# Side-chain replacements in a minibinder against a DUF7673 family protein

The target was a DUF7673 family protein from Pseudomonadota.

Target sequence: MTTIDTQDRDEIVDDFVARLAAVARAKDVARGPAIEGLQRIVRAIRGNPGTGQVRRLVAFLGGLYNGPRFPVDLTDLRSLDAELADACLDVLRYDHFGQAEVHTWGVINGDELNGWLESYGLYYAAQRRRIAGELYRDRYGDDGHPDEGCCG

Starting binder sequence: GIRAILREVLAEIEDPESMARFLRLLDSFVEGVRRAPPPPDSPEAVERRFNRMADEFQEYLAARRAAAQ

This is the structural model for those sequences.
Amino acid sequence: MTTIDTQDRDEIVDDFVARLAAVARAKDVARGPAIEGLQRIVRAIRGNPGTGQVRRLVAFLGGLYNGPRFPVDLTDLRSLDAELADACLDVLRYDHFGQAEVHTWGVINGDELNGWLESYGLYYAAQRRRIAGELYRDRYGDDGHPDEGCCG
Amino acid sequence: GIRAILREVLAEIEDPESMARFLRLLDSFVEGVRRAPPPPDSPEAVERRFNRMADEFQEYLAARRAAAQ
């Protein structure tokens, strides 16, 4: 028979309460720098349209907005000016909690972000190519013959 | 609040399997609070969700005791 003594129970209680408080603090501490970082990113996009850094920043925000549709190459961060790379890291430190969609933080809205994704050629191209490749492999396999049953 | 509820549930656990199960529930609860969709829950809402989870676990313990009879 296993027994739980008072000291062990007190440690479990204290640890759990501390862990809940730590989660709340981590979110609270991360929010301010994340908003500031997003503001810096958005200022860079608005101020220097058409540059390679700006395209990478738009791709980064697209990945946060809809990762499956707008996959991002994480090595892009290595190509950014240090202040912009740091801003992206600050955004990620809050975003990974899943607390609020990045377009709801009060800095940029979804319409403006979608407009950027379209103007930098990111909106549909990779998704359409990926879907077409999947449909081709499912339908034809390696032998090239049509197969009515595999896609339906 | 949460301290009192947690002490009550822990006092009812008599076997290692139930303890391990409960510790996993606590871990899952913390992760659920971490991932809470917006708007964030108030401390009162977190306590209500914790109390519901604790009630369900106490039902599990009661069923386990009944099966051991």

All structures and binding changes described here were predicted by computation, and none was measured.

1. Bearing the p.Leu10Asn replacement, the binder was predicted to hold the target less strongly. Leu10, in its first helix, had rested against target Arg9 and Ile12, whereas the variant could not be placed reliably. A polar amide was probably a poor substitute for leucine against that hydrocarbon surface. The starting sequence remained the working design.

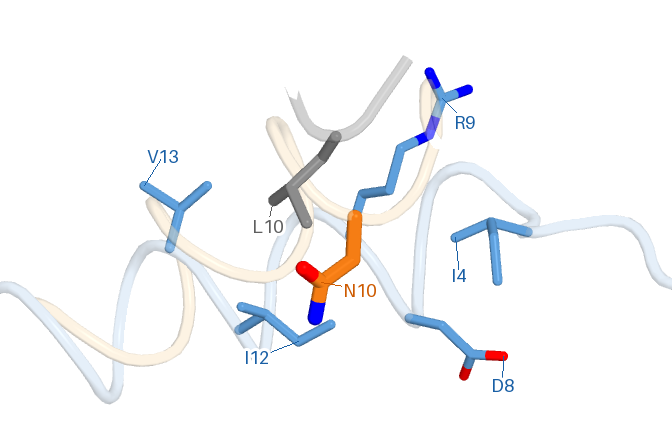
The p.Leu10Asn variant laid onto the earlier pose near target Arg9 and Ile12, with the old side chain gray, the new one orange and target residues blue. Dashes in these pictures mark polar contacts in a single prediction; the text goes by what most predictions agree on, which may be fewer bonds.

2. Next came p.Leu26Phe with p.Val30Ile, which tended to worsen predicted binding. In the binder's second helix, Leu26 and Val30 had both touched target Phe16, with Val30 also reaching Arg19. No dependable pose emerged. Enlarging two neighbors together may have crowded the target's ring, though neither could be blamed individually.

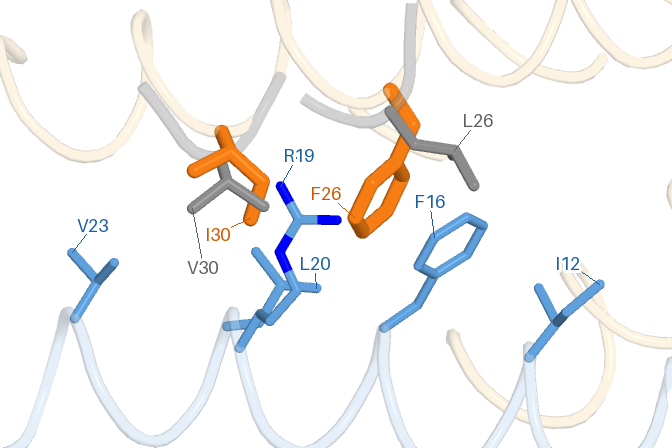
Replacements p.Leu26Phe and p.Val30Ile beside target Phe16, Arg19 and Leu20.

3. With p.Ile2Gly and p.Leu10Thr, the computed affinity was seemingly lower than the working design's. Binder Ile2 had covered target Phe16, and Leu10 had met target Arg9 and Ile12. The new arrangement was uncertain, but both replacements removed hydrophobic surface, and both residues favor a helix less than those they replaced.

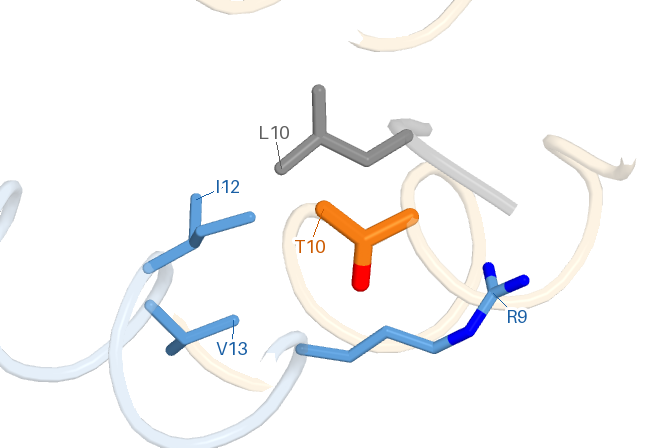
Replacement p.Leu10Thr near target Arg9, Ile12 and Val13.

4. For the variant with p.Ala11Gln and p.Arg34Tyr, predicted binding stayed about level. Binder position 11 only grazed target Arg9, before and after. Tyr34, in the second helix, kept the arginine's contacts with target Val23 and Phe97, added packing and a hydrogen bond with His96, and made a backbone hydrogen bond to Lys27. The richer contacts brought no net gain, and the pair was not kept.

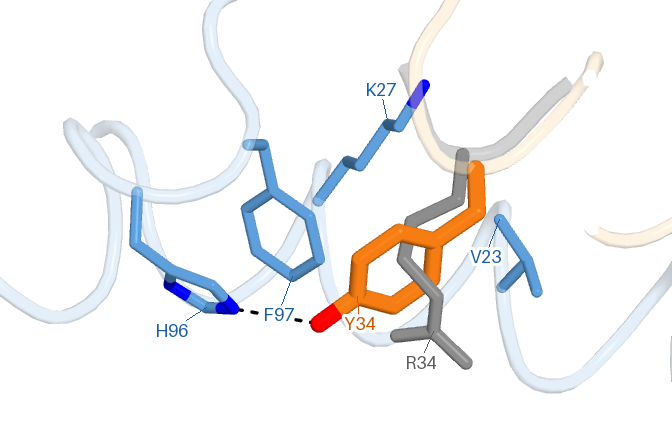
Replacement p.Arg34Tyr among target Val23, Lys27, His96 and Phe97.

5. Together, p.Ile13Val and p.Arg35Ala probably impaired binding in the model. Binder Ile13, in a loop, had no regular target partner, while Arg35 had hydrogen-bonded to the backbone of target His96. Alanine's side chain cannot make that bond, but with two changes and no trustworthy pose, the cause stayed open.

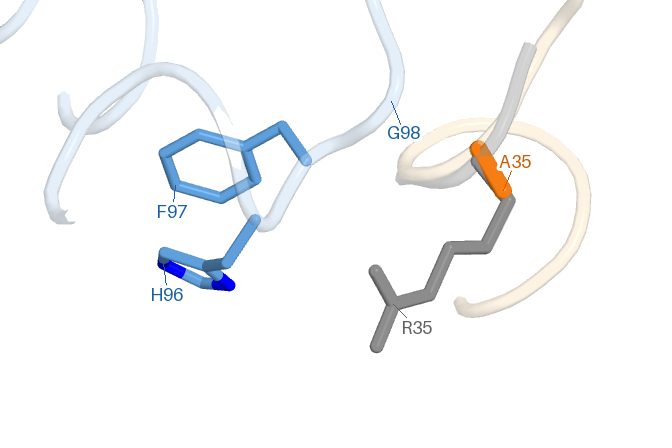
The p.Arg35Ala replacement laid onto the earlier pose, by target His96, Phe97 and Gly98.

6. For p.Arg34Leu with p.Arg35Gln, the prediction was weaker binding than the working design's. The two binder arginines had engaged target Val23, Phe97 and the His96 backbone. The variant's position was unresolved, and its shorter, uncharged side chains may have lacked the reach for this patch.

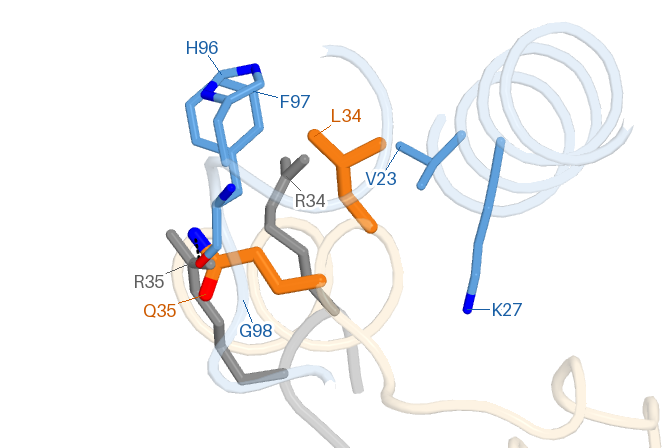
Replacements p.Arg34Leu and p.Arg35Gln near target Val23, His96 and Phe97.

7. Carrying p.Phe29Ser and p.Val30Asp, the binder was expected to bind less tightly. Phe29 had lain against target Phe16 and Leu20, and Val30 against Phe16 and Arg19. No convincing complex was obtained. Putting a hydroxyl and a carboxylate into this hydrophobic center probably cost more than any attraction to target Arg19 could repay.

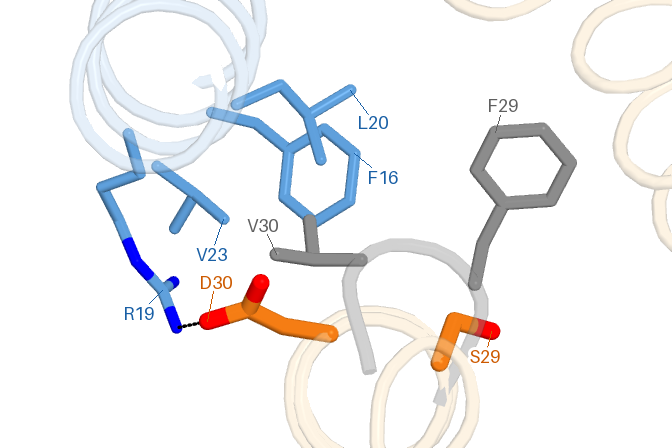
Replacements p.Phe29Ser and p.Val30Asp facing target Phe16, Arg19 and Leu20.

8. The single replacement p.Glu14Asp tended to leave predicted binding alone. Neither acid, in the loop after the binder's first helix, held a persistent contact with the target, so shortening the side chain had little to disturb. Glu14 stayed.

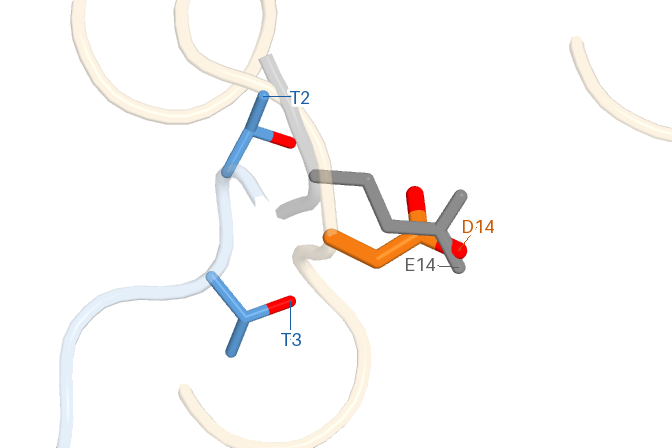
Replacement p.Glu14Asp near target Thr2 and Thr3.

9. With p.Arg3Tyr and p.Leu26Tyr, modelled affinity appeared to fall. Binder Arg3 had formed a salt bridge with target Asp14 while lying across Val13 and Val17, and Leu26 had adjoined target Phe16. The new pose was unreliable. Losing the charge pair could explain the result, as could crowding at position 26, where an aromatic ring had now featured in two weaker variants.

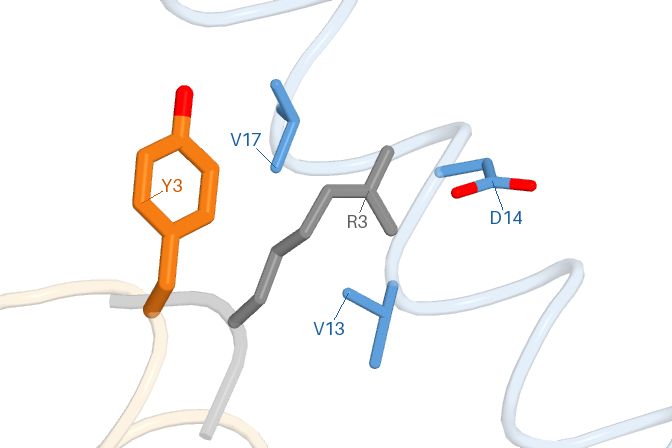
Replacement p.Arg3Tyr beside target Val13, Asp14 and Val17.

10. For p.Arg7Tyr with p.Ala11Leu, computed binding persisted essentially unchanged. In the first helix, Tyr7 exchanged the arginine's salt bridge to target Asp10 for a hydrogen bond, kept Val13, and leaned on Arg9 and Asp10. Leu11 settled against target Arg9, while binder Arg3 lost touch with target Val17. Gains and losses apparently cancelled, and neither replacement was adopted.

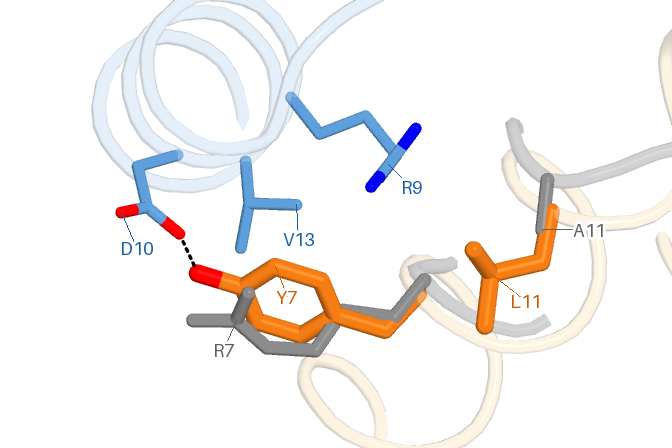
Replacements p.Arg7Tyr and p.Ala11Leu against target Arg9, Asp10 and Val13.

11. Combining p.Glu14Leu and p.Pro38Ile probably weakened binding, by the calculation. Both sat in binder loops, where Glu14 had no lasting partner and Pro38 only brushed target Gly98, Gln99 and Ala100. The variant could not be positioned with confidence, and those slight original contacts did not explain the loss.

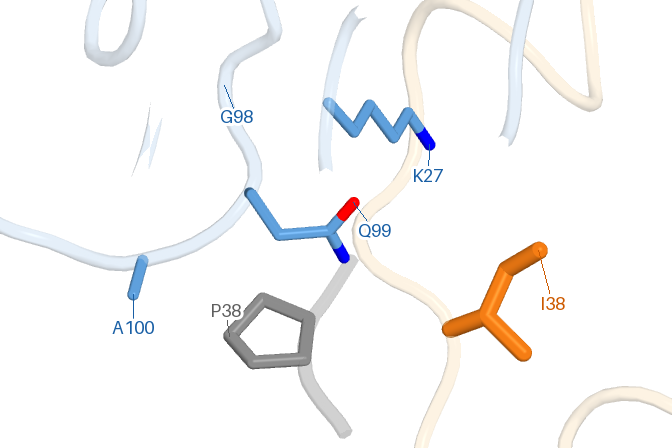
The p.Pro38Ile replacement laid onto the earlier pose, near target Gly98, Gln99 and Ala100.

12. For p.Glu14His, the forecast was binding much like the working design's. The binder's glutamate had offered no stable target contact to lose, which fitted the earlier aspartate result. The histidine variant's pose was doubtful, however, so this was weaker evidence of tolerance, and it was set aside.

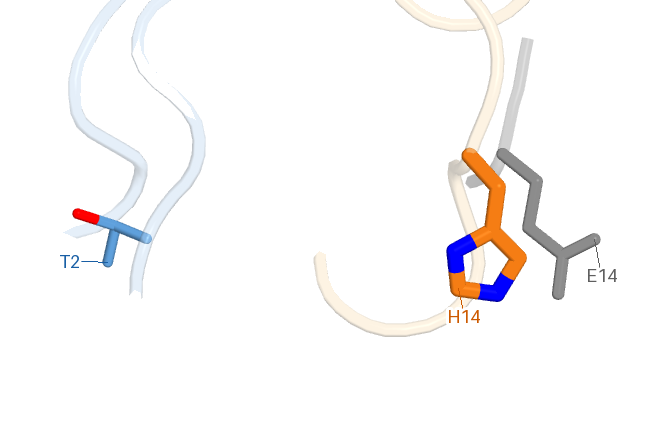
Replacement p.Glu14His near target Thr2.

13. With p.Arg35Leu, the binder was predicted to bind about as strongly as before. Leucine cannot reproduce the arginine's hydrogen bond to the target His96 backbone, so that bond may have been dispensable, and its loss need not explain variants 5 and 6. The pose was again uncertain, and Arg35 was retained.

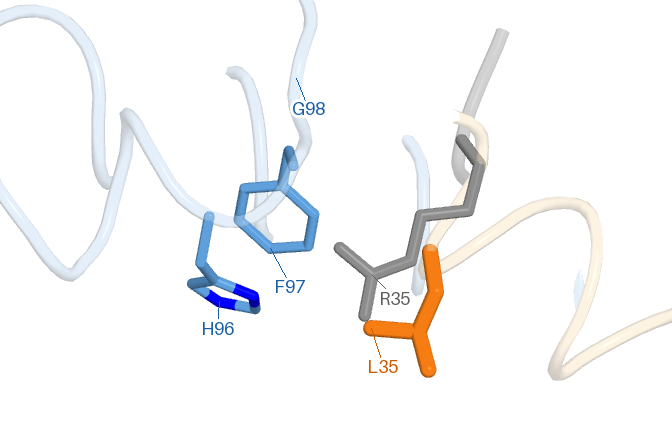
Replacement p.Arg35Leu by target His96, Phe97 and Gly98.

14. Then came p.Leu6Trp with p.Arg34Gln, which tended to reduce predicted binding. Binder Leu6 had fitted against target Val13 and Phe16, and Arg34 against Val23 and Phe97. No secure placement was found. Tryptophan may have been too bulky for the first site, or glutamine may have covered too little of the second.

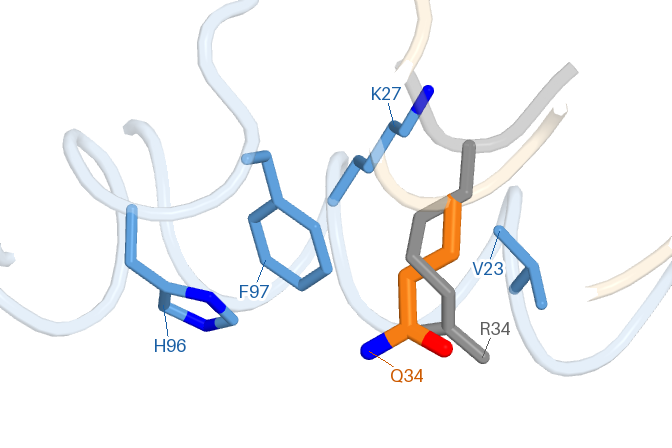
Replacement p.Arg34Gln near target Val23, His96 and Phe97.

15. With p.Arg34Tyr alone, the computed affinity was far higher than the working design's. Tyr34 preserved the contacts with target Val23 and Phe97, and added a hydrogen bond to His96 and a backbone one to Lys27. Binder Pro16 also picked up target Met1. A ring with a polar tip plausibly suited this partly hydrophobic, partly polar patch. The comparison suggested that Gln11 had masked the benefit in variant 4, although its contacts did not show how. This became the working design.

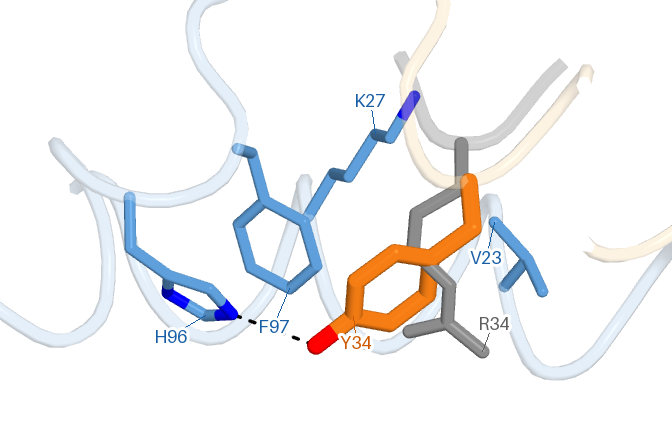
Replacement p.Arg34Tyr with target Val23, Lys27, His96 and Phe97.

16. For p.Leu6Ala with p.Val30Leu, predicted binding deteriorated. Binder Ala6 still touched target Val13 but no longer reached Phe16. Leu30 added target Leu20 to its existing partners, Phe16 and Arg19, and binder Pro16 left target Met1. Uncovering part of Phe16 was a likely cost, though the two replacements were not separated.

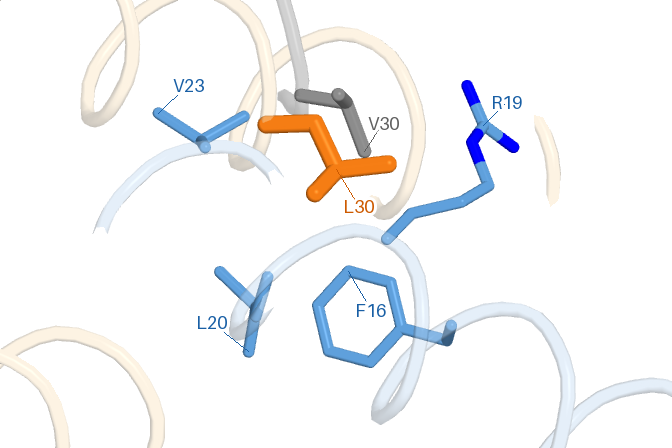
Replacement p.Val30Leu against target Phe16, Arg19 and Leu20.

17. The pair p.Pro38Gly and p.Glu56Arg probably improved binding in the model. Binder Pro38 had by now been resting on target Gly98 and Gln99, whereas Gly38 made a backbone-to-backbone hydrogen bond with Gln99. Glycine offers flexibility and the amide hydrogen that proline lacks, either of which could have helped. Position 56, in the third helix, had no consistent target contact with either residue, but an indirect contribution could not be excluded. Both replacements entered the working design.

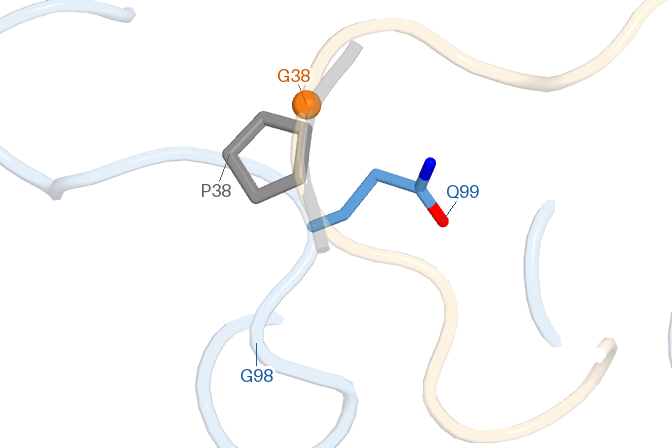
Replacement p.Pro38Gly beside target Gly98 and Gln99.

18. For p.Val30Ile alone, the prediction was no real change from the working design. Ile30 kept target Phe16 and Arg19 and gained Leu20, which binder Val46 now also touched, while binder Pro16 lost target Met1. The site evidently accepted the extra carbon without rewarding it, so Val30 stayed. This cast more suspicion on Phe26 in variant 2, although the background sequence differed.

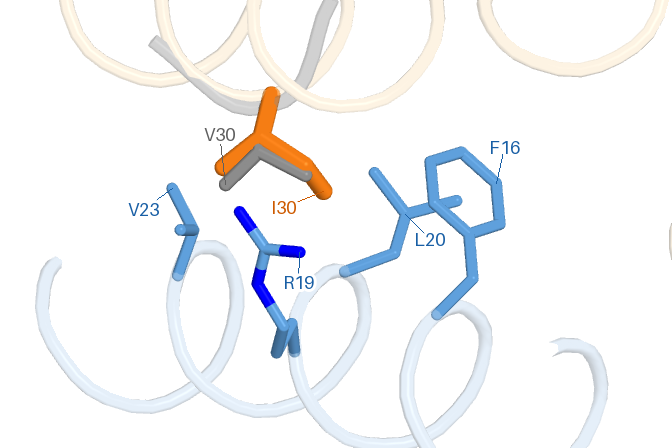
Replacement p.Val30Ile beside target Phe16, Arg19 and Leu20.

19. Bearing p.Pro40Glu and p.Asp41Ser, the binder was predicted to hold the target more strongly. Both original loop residues had only skimmed target Gln99. Glu40 found no steady partner, but Ser41 hydrogen-bonded to target Lys27 and Gln99, and binder Ala36 gained a backbone hydrogen bond to Lys27. Binder Pro16 lost target Met1, so that contact seemed inessential. The small hydroxyl may have anchored the loop, or removing proline may have let it settle. Both replacements were kept.

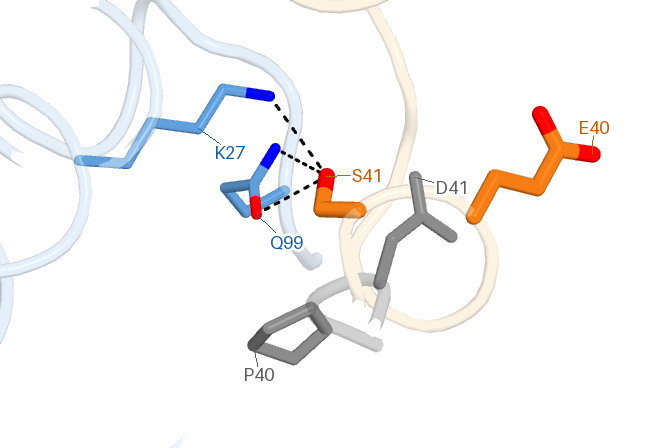
Replacements p.Pro40Glu and p.Asp41Ser near target Lys27 and Gln99.

Variant 19 was the best overall, carrying p.Arg34Tyr, p.Pro38Gly, p.Pro40Glu, p.Asp41Ser and p.Glu56Arg. It was predicted to bind far better than the starting design, with a confidently modelled interface.

Final binder sequence: GIRAILREVLAEIEDPESMARFLRLLDSFVEGVYRAPGPESSPEAVERRFNRMADRFQEYLAARRAAAQ

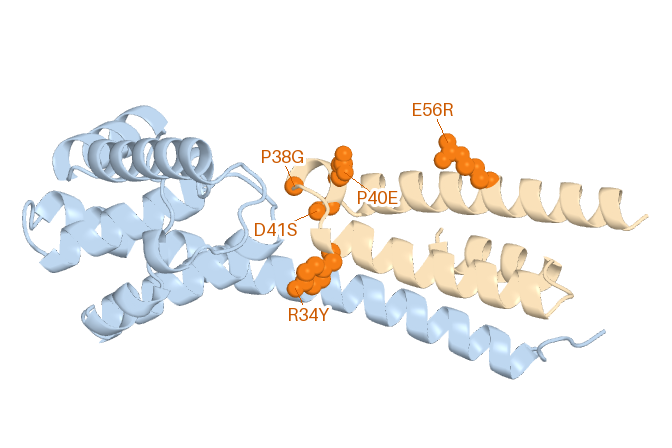
The final complex, with the target pale blue, the binder pale orange and side chains that differ from the start as orange spheres.

The predictions favored a binder that enclosed target Phe16 and its neighbors Ile12, Val13 and Leu20 in hydrophobic side chains: Ile2, Leu6, Leu10, Leu23, Leu26, Phe29, Val30, Val33 and Phe50. Around that core, binder Arg3, Arg7 and Asp27 paired with target Asp14, Asp10 and Arg19, respectively, although the Arg7 salt bridge appeared exchangeable. The clearest single preference was for tyrosine at binder position 34, against target Val23, His96 and Phe97. In the following loop, the favored designs had glycine at 38 and serine at 41, hydrogen-bonding to target Gln99 and, for serine, Lys27, though each arrived with a second replacement.

The predictions argued against a polar residue at binder position 10 and, on the evidence of paired replacements only, against polar residues at 29 and 30, very small ones at 2 and 6, and aromatic bulk at 6 and 26. Extra contacts alone did not ensure better predicted binding. The designs that advanced left the hydrophobic core intact and added hydrogen bonds to target Lys27, His96 and Gln99.